Reading a minibinder interface one side chain at a time

An arginine stands at one end of this binding site, beside a cluster of aromatic rings, and beyond it stretch helices dotted with glycines, alanines and acidic side chains. The target is a TetR family transcriptional regulator from Mycolicibacterium, and the binder is a 64-residue minibinder of two helices joined by a loop.

Target sequence: MSKPRVRNRYSSGPTRGEQRRERLLQALEDLLASRPFAAIEVGDIARAAGLSRSAFYFYFPSKAAAVGAMLGDVFGEISDVLDKWTELGDSVAARRREVYDSFERVVAIWRQHAPLMAAMFDAASTDAEVRAMFEGHIDSFVDGSAARIRHERAVGEAPDGPDPEALARVLVGMNVKALERDMRAITSGAPADADLPRVLAFVWGRVLYDA

Starting binder: SESERVLAEAYRYKRAYRAVFRRYKGESDPRRMNEYLELFYELFEIYRRVLARLRAAWRREAAA

Here is the predicted structure of the unmutated complex.
């Protein structure tokens, strides 16, 4: 009698389509580490992945869409981290600690993708599709932050002050600029700023909890 | 309130495009991948419009 087979690995393993998509995205990320986005052609990406231009267009309508998919992945992970406070209930101490934990995680996610993230700022300056995707993610972070400020004011933990959306826009802008500088430093071989997560969390902690 | 309703709508669209993107990542058929990626961009654009409405609702409530 033949032996029973082990469970089907298709529920967790890559397919040929997943492998080709991943090769295209890896090729684009590698090219972005050495060339401006505007200088990269779809043919370059396809050749580096060992595929045709037609194969590229089967997975992505444009090189900007491919960048957008990678950014969707990275910023999605960041969004999950930043939403964690909604799960912490009434514990102010837990919510205050979460600010520091979140910035450690957020900075770590950015650093794991530093060449892509540095290149994205240049791509957004020259490509409207990349810019729209990036700004949409930033708007999401502003919106979530404004909602958190409103919540902490409503429960008496944060002081009154400027309009929460306006404040969140400035603070998120501060975060993004500081992270951009850190990503560019890392990709140019300079040391990462060891204090960055703690400094960002310090500023946010003052807005949210320390009048 | 108006802003609370619109914020809830924004979170629903955010959850939707997040879920669609996760399906995109797990999809093995390239035609289905393309369908999910297109849907992700469509939902993301709707979400951006809901955010614009949220900002307008906050401004109206601040003026009241």
């Amino acid at each position: 009698m033949s032996k029973p087979r082990v469970r089907n690995r298709y529920s967790s393993g890559p397919t040929r389509g997943e492998q080709r998509r991943e090769r295209l995205l890896q090729a684009l990320e590698d090219l972005l580490a050495s060339r401006p986005f505007a200088a990269i052609e779809v043919g370059d990406i396809a050749r580096a992945a060992g595929l045709s231009r037609s194969a590229f267009y089967f997975y992505f309508p444009s090189k900007a869409a491919a960048v957008g998919a990678m950014l969707g992945d990275v910023f999605g992970e960041i969004s999950d981290v930043l939403d964690k406070w909604t799960e912490l209930g009434d514990s102010v101490a837990a919510r205050r600690r979460e600010v520091y934990d979140s910035f450690e995680r957020v900075v770590a996610i950015w650093r794991q993708h530093a060449p892509l993230m540095a290149a994205m700022f240049d791509a957004a300056s020259t490509d409207a599709e990349v810019r729209a995707m990036f700004e949409g993610h930033i708007d999401s972070f502003v919106d979530g932050s404004a909602a958190r400020i409103r919540h902490e004011r409503a429960v008496g933990e944060a002081p009154d002050g400027p309009d929460p959306e306006a404040l969140a826009r400035v603070l998120v802008g501060m975060n993004v600029k500081a992270l951009e500088r850190d990503m560019r430093a890392i990709t140019s071989g300079a040391p990462a700023d060891a204090d960055l997560p703690r400094v960002l969390a310090f500023v946010w902690g003052r807005v949210l909890y320390d009048a | 309130s108006e802003s609370e309703r619109v914020l809830a709508e924004a979170y629903r669209y955010k959850r939707a495009y997040r879920a669609v993107f996760r399906r995109y990542k797990g999809e093995s058929d390239p035609r289905r991948m393309n369908e999910y990626l297109e849907l992700f961009y469509e939902l993301f654009e709707i979400y951006r419009r809901v955010l614009a409405r949220l900002r307008a609702a906050w401004r109206r409530e601040a003026a009241a």

Every structure and outcome here is computed, and none has been checked at the bench. Each mutant is made from the best design so far, the incumbent, and compared with it.

What happens to binding if we go with E27H? Prediction: it gets weaker. Glu27, in the binder's loop, only grazes the target's Glu18 and Arg21, yet with histidine the binder cannot be placed reliably. A negative charge near Arg21 may be useful, though such light contact does not settle the matter.

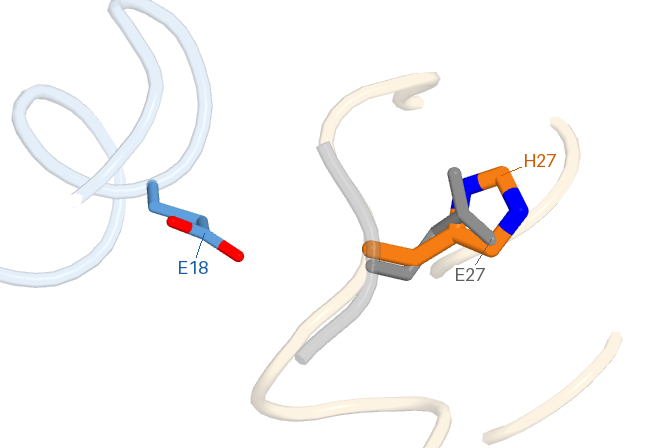
E27H beside the target's Glu18, with the old side chain in gray, the new one in orange and the target in blue. In every panel, a dashed line is a polar contact in that particular model; a bond that most other predictions lack is treated as absent in the text.

Could Y24A boost the binder's affinity? Prediction: no, it likely reduces binding sharply. Tyr24, on the binder's first helix, lies against the target's Arg21 and Ala69, and its backbone hydrogen-bonds to Arg21. The alanine mutant has no convincing bound arrangement, probably because a methyl group cannot cover the surface that the ring does.

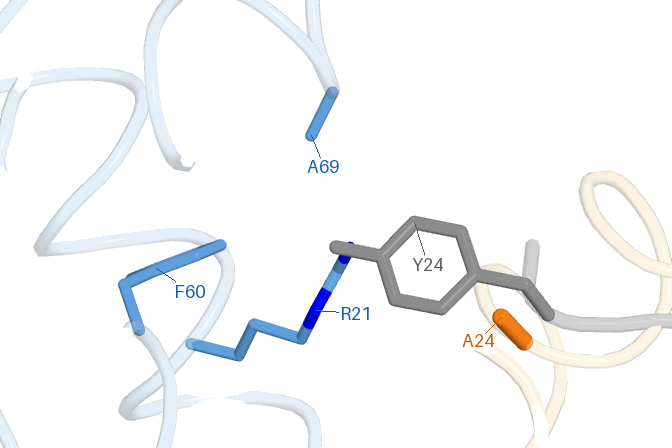
Y24A with the target's Arg21, Phe60 and Ala69.

Is Y24Q harmful or helpful to the complex? Prediction: harmful. Glutamine costs less than alanine, but the binder's placement is again uncertain. Its length may recover some contact with the target's Arg21 and Ala69 without matching a flat aromatic face.

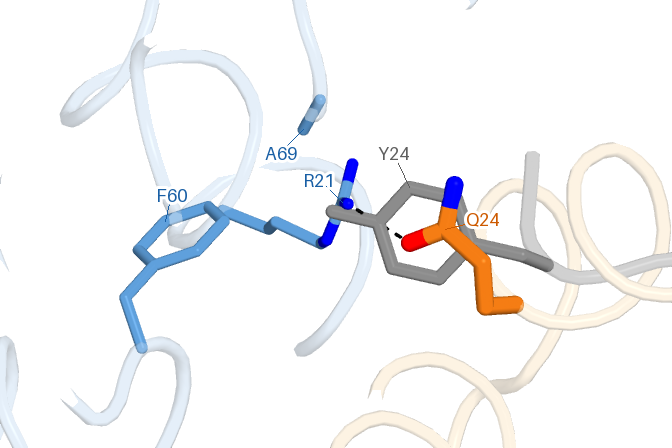
Y24Q with the target's Arg21, Phe60 and Ala69.

Does R55M count as affinity-enhancing, affinity-reducing or neutral? Prediction: strongly affinity-reducing. Arg55, on the binder's second helix, forms a salt bridge with the target's Glu165. Methionine is long but uncharged, and no dependable complex emerges, which suggests that the charge pair helps anchor this end.

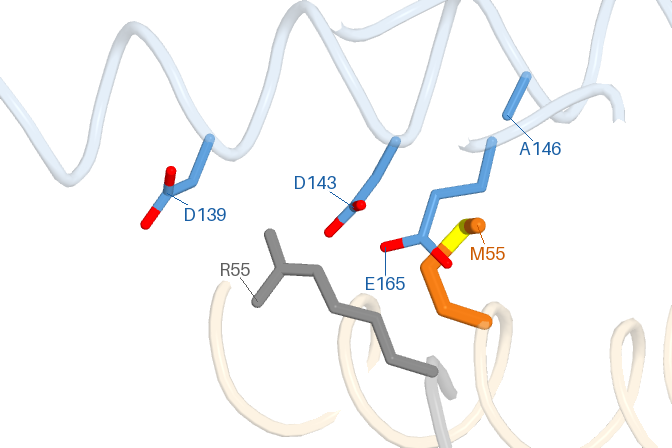
R55M with the target's Asp139, Asp143, Ala146 and Glu165.

What does K25Y do to binding? Prediction: it gets much weaker. Lys25, at the end of the binder's first helix, makes a salt bridge with the target's Asp73, and its backbone hydrogen-bonds to Arg21. Tyrosine leaves the binding mode unresolved, plausibly because it replaces that charge with a bulky ring.

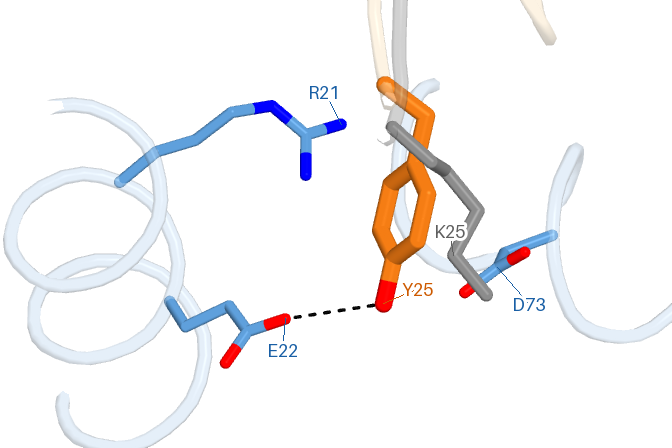
K25Y with the target's Arg21, Glu22 and Asp73.

Could F21V strengthen binding? Prediction: no, it likely weakens it greatly. Phe21, on the binder's first helix, rests on the target's Ala69, Gly72 and Asp73. Alanine and glycine leave room for a large partner, and short, branched valine probably cannot fill it. The mutant has no trustworthy fit.

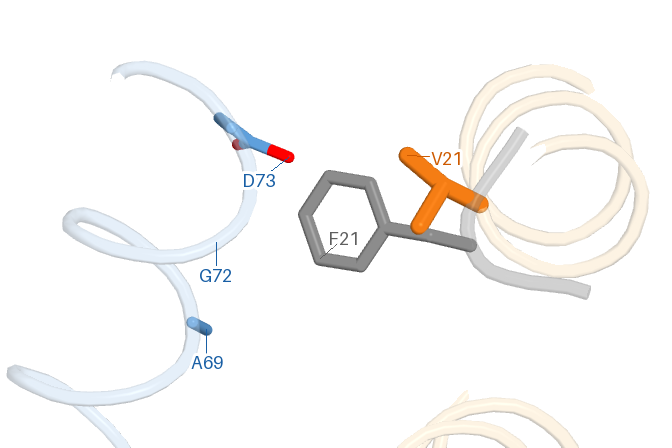
F21V with the target's Ala69, Gly72 and Asp73.

Does L37E help or harm the complex? Prediction: it is very harmful. Leu37, on the binder's second helix, merely brushes the target's Ala69, but with glutamate the binder finds no clear position. So little lost contact hardly explains the result, and the likelier cost is a charge in largely nonpolar surroundings.

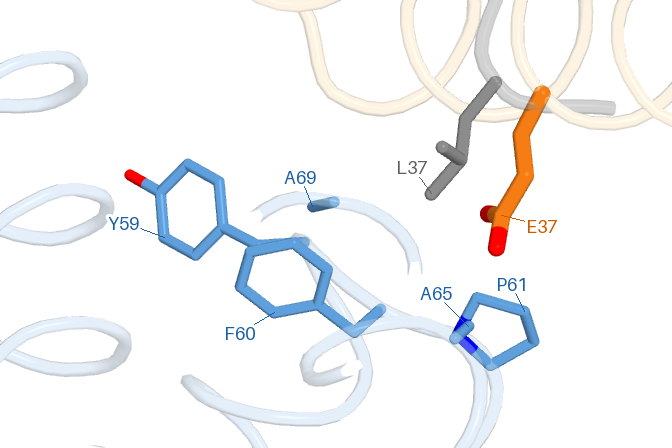
L37E with the target's Tyr59, Phe60, Pro61, Ala65 and Ala69.

Is N34R affinity-enhancing, affinity-reducing or neutral? Prediction: strongly affinity-enhancing. Asn34, early in the binder's second helix, scarcely reaches the target's Phe58, Tyr59 and Phe60. Arginine hydrogen-bonds to the backbone of the target's Tyr57 and lies against Pro61, so its extra reach seems to pay.

Elsewhere, the binder's Tyr41 gains a hydrogen bond to the backbone of the target's Ala69, and the binder's Arg18 takes over from Lys14 in pairing with the target's Asp83. This mutant replaces the starting design as the incumbent.

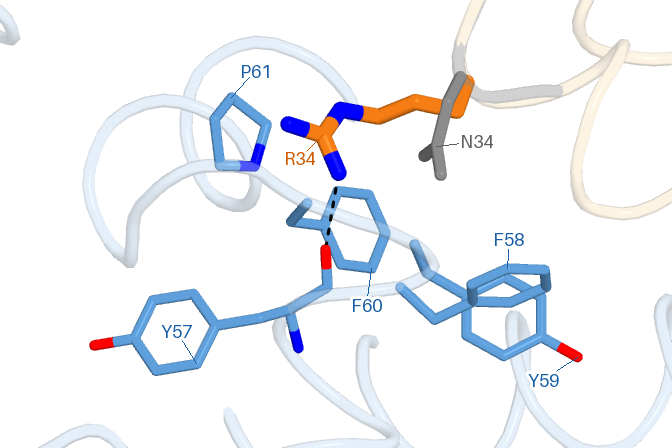
N34R with the target's Tyr57, Phe58, Tyr59, Phe60 and Pro61.

What happens to binding with K25Q? Prediction: it gets much weaker. The binder keeps its backbone hydrogen bond to the target's Arg21, but the salt bridge with Asp73 becomes an ordinary hydrogen bond. Since tyrosine and glutamine both fare badly, the positive charge appears to be what counts.

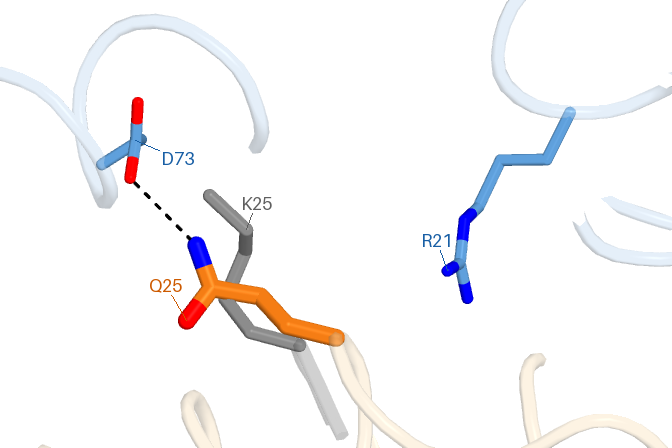
K25Q with the target's Arg21 and Asp73.

Could L37I raise affinity? Prediction: no, it likely lowers it a great deal. In the incumbent, the binder's Leu37 nestles against the target's Phe60 and Ala69. Isoleucine only skims Ala69, and the binder's Arg34 loses contact with the target's Pro61. Isoleucine is just as greasy but branches closer to the backbone, so shape seems to matter as well as polarity.

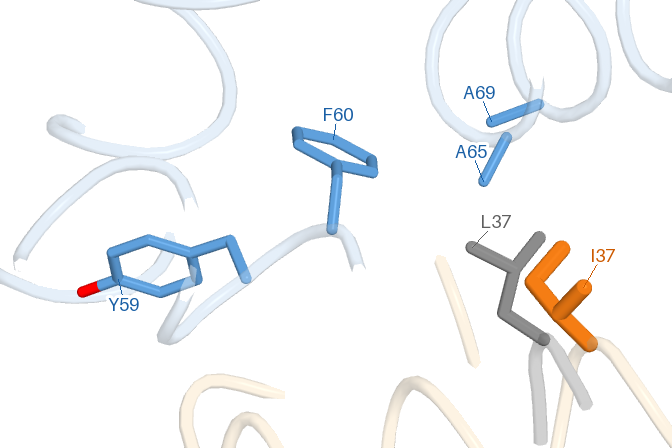
L37I with the target's Tyr59, Phe60, Ala65 and Ala69.

Is R48L harmful or helpful to the complex? Prediction: helpful. Arg48, on the binder's second helix, touches the target's Ala132 and Gly136 without forming a salt bridge. Leucine keeps the Gly136 contact, and the binder's Phe40 settles onto the target's Gly72. A nonpolar side chain probably suits this patch better than an unpaired charge. The incumbent is now N34R/R48L.

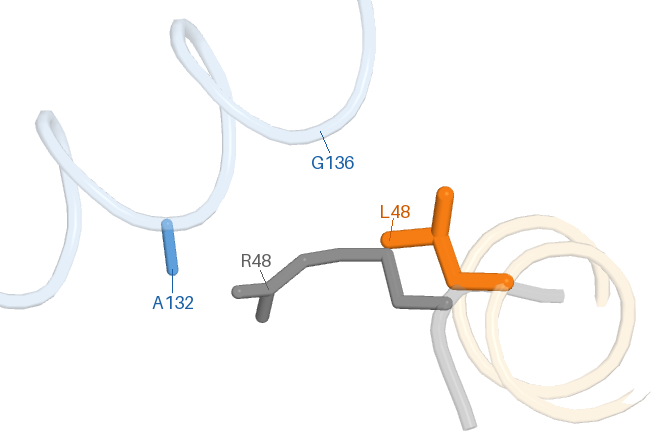
R48L with the target's Ala132 and Gly136.

Should Y41L be classed as affinity-enhancing, affinity-reducing or neutral? Prediction: affinity-enhancing. Tyr41, midway along the binder's second helix, hydrogen-bonds to the target's backbone at Ala65 and Ala69 and contacts Ala65, Gly68 and Met133. Leucine retains only the packing against Ala65, so the local contacts do not explain the gain.

The smaller side chain may let the binder seat differently: its Ser28 now hydrogen-bonds to the target's Glu18, and its Arg34 meets the target's Tyr59. The change is carried forward.

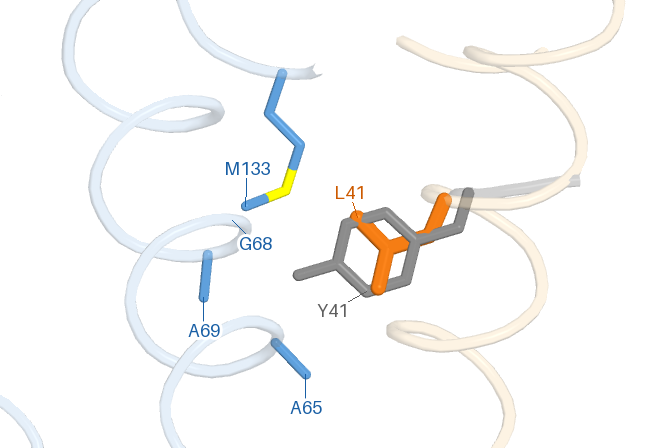
Y41L with the target's Ala65, Gly68, Ala69 and Met133.

What happens to binding if R55M is made in this incumbent? Prediction: it gets weaker. The binder's Arg55 now bridges to both Asp143 and Glu165 on the target, although it also sits near the target's positively charged Arg169. Methionine still touches Glu165 but gives up both salt bridges. The penalty is milder than before, perhaps because the rest of the interface now holds the binder in place.

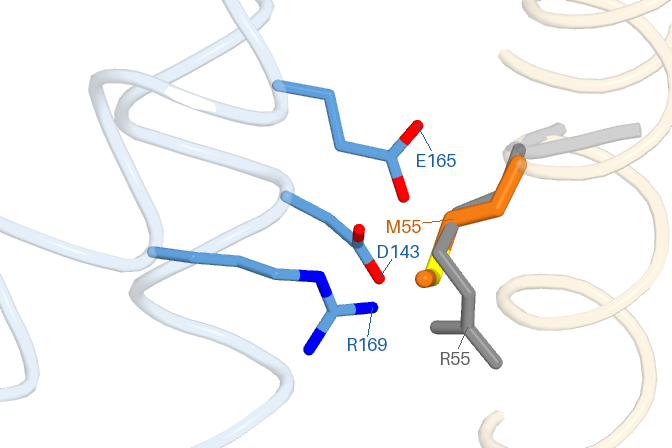
R55M with the target's Asp143, Glu165 and Arg169.

Could F44S boost binding? Prediction: no, it likely reduces it sharply. Phe44, on the binder's second helix, covers the target's Gly136 and His137, whereas serine makes no lasting contact. Glycine exposes a flat piece of helix that a ring can lie on, and a small polar group presumably leaves it bare.

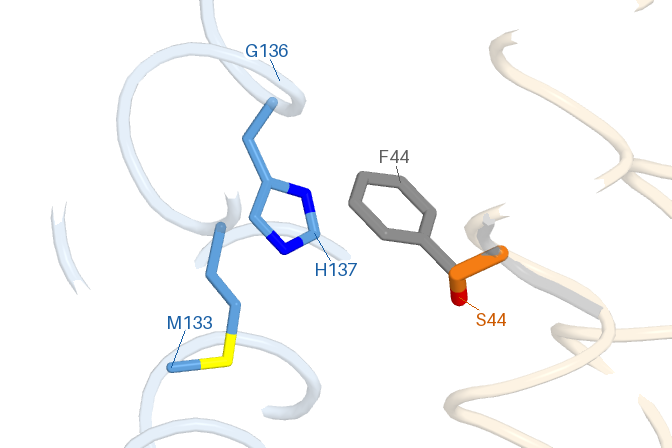
F44S with the target's Met133, Gly136 and His137.

Is L51P helpful or harmful to the complex? Prediction: very harmful. The binder's Leu51 sits against the target's Ser140 and Asp143, and proline holds neither. The binder's Arg55 also loses its salt bridge to Asp143, and new hydrogen bonds from its Tyr11 and Lys14 to the target's backbone do not compensate. Proline lacks the backbone NH that a helix relies on, so it may distort the second helix too.

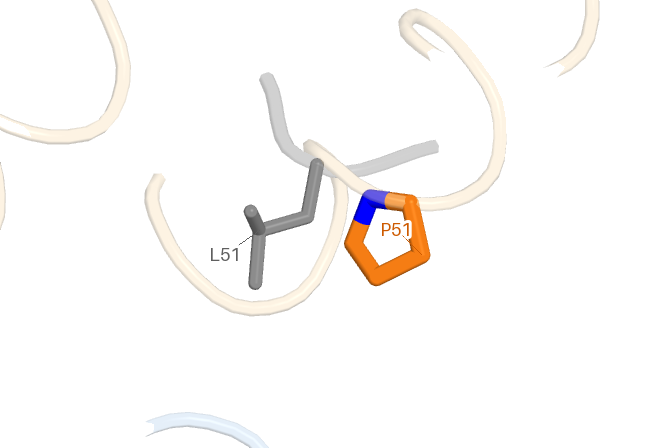
L51P, with the old binder laid onto the new pose.

The best design overall is N34R/Y41L/R48L, which is predicted to bind far better than the start and has a confidently modelled interface.

Final binder: SESERVLAEAYRYKRAYRAVFRRYKGESDPRRMREYLELFLELFEIYLRVLARLRAAWRREAAA

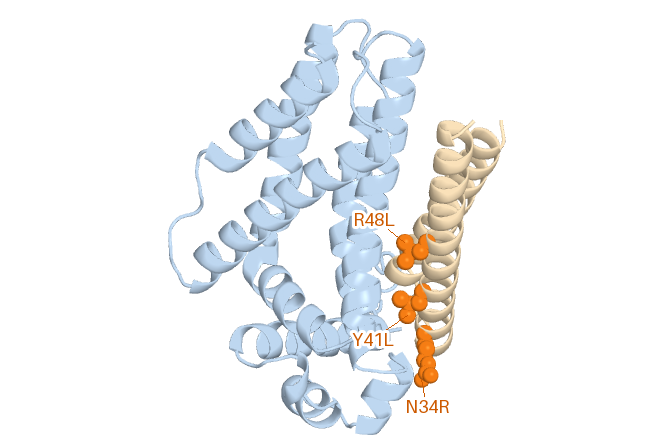
The final complex, with the target in pale blue, the binder in pale orange and the side chains of N34R/Y41L/R48L as orange spheres.

What does this target want from a binder? The predictions favor large nonpolar side chains over its glycines and alanines. That means aromatic rings at binder positions 21, 24 and 44, facing the target's Ala69, Gly72 and Gly136, with the ring at 24 also lying against Arg21. Leucine is the favored residue among those tried at 37, 41, 48 and 51.

They also favor positive charges that have a partner: lysine at binder position 25 for the target's Asp73, arginine at 55 for Asp143 and Glu165, and arginine at 34 to reach the backbone of Tyr57. They argue against shrinking the rings at 21, 24 and 44, neutralising 25 or 55, putting a negative charge or an early branch at 37, swapping the loop's Glu27 for histidine, and placing proline in the helix at 51.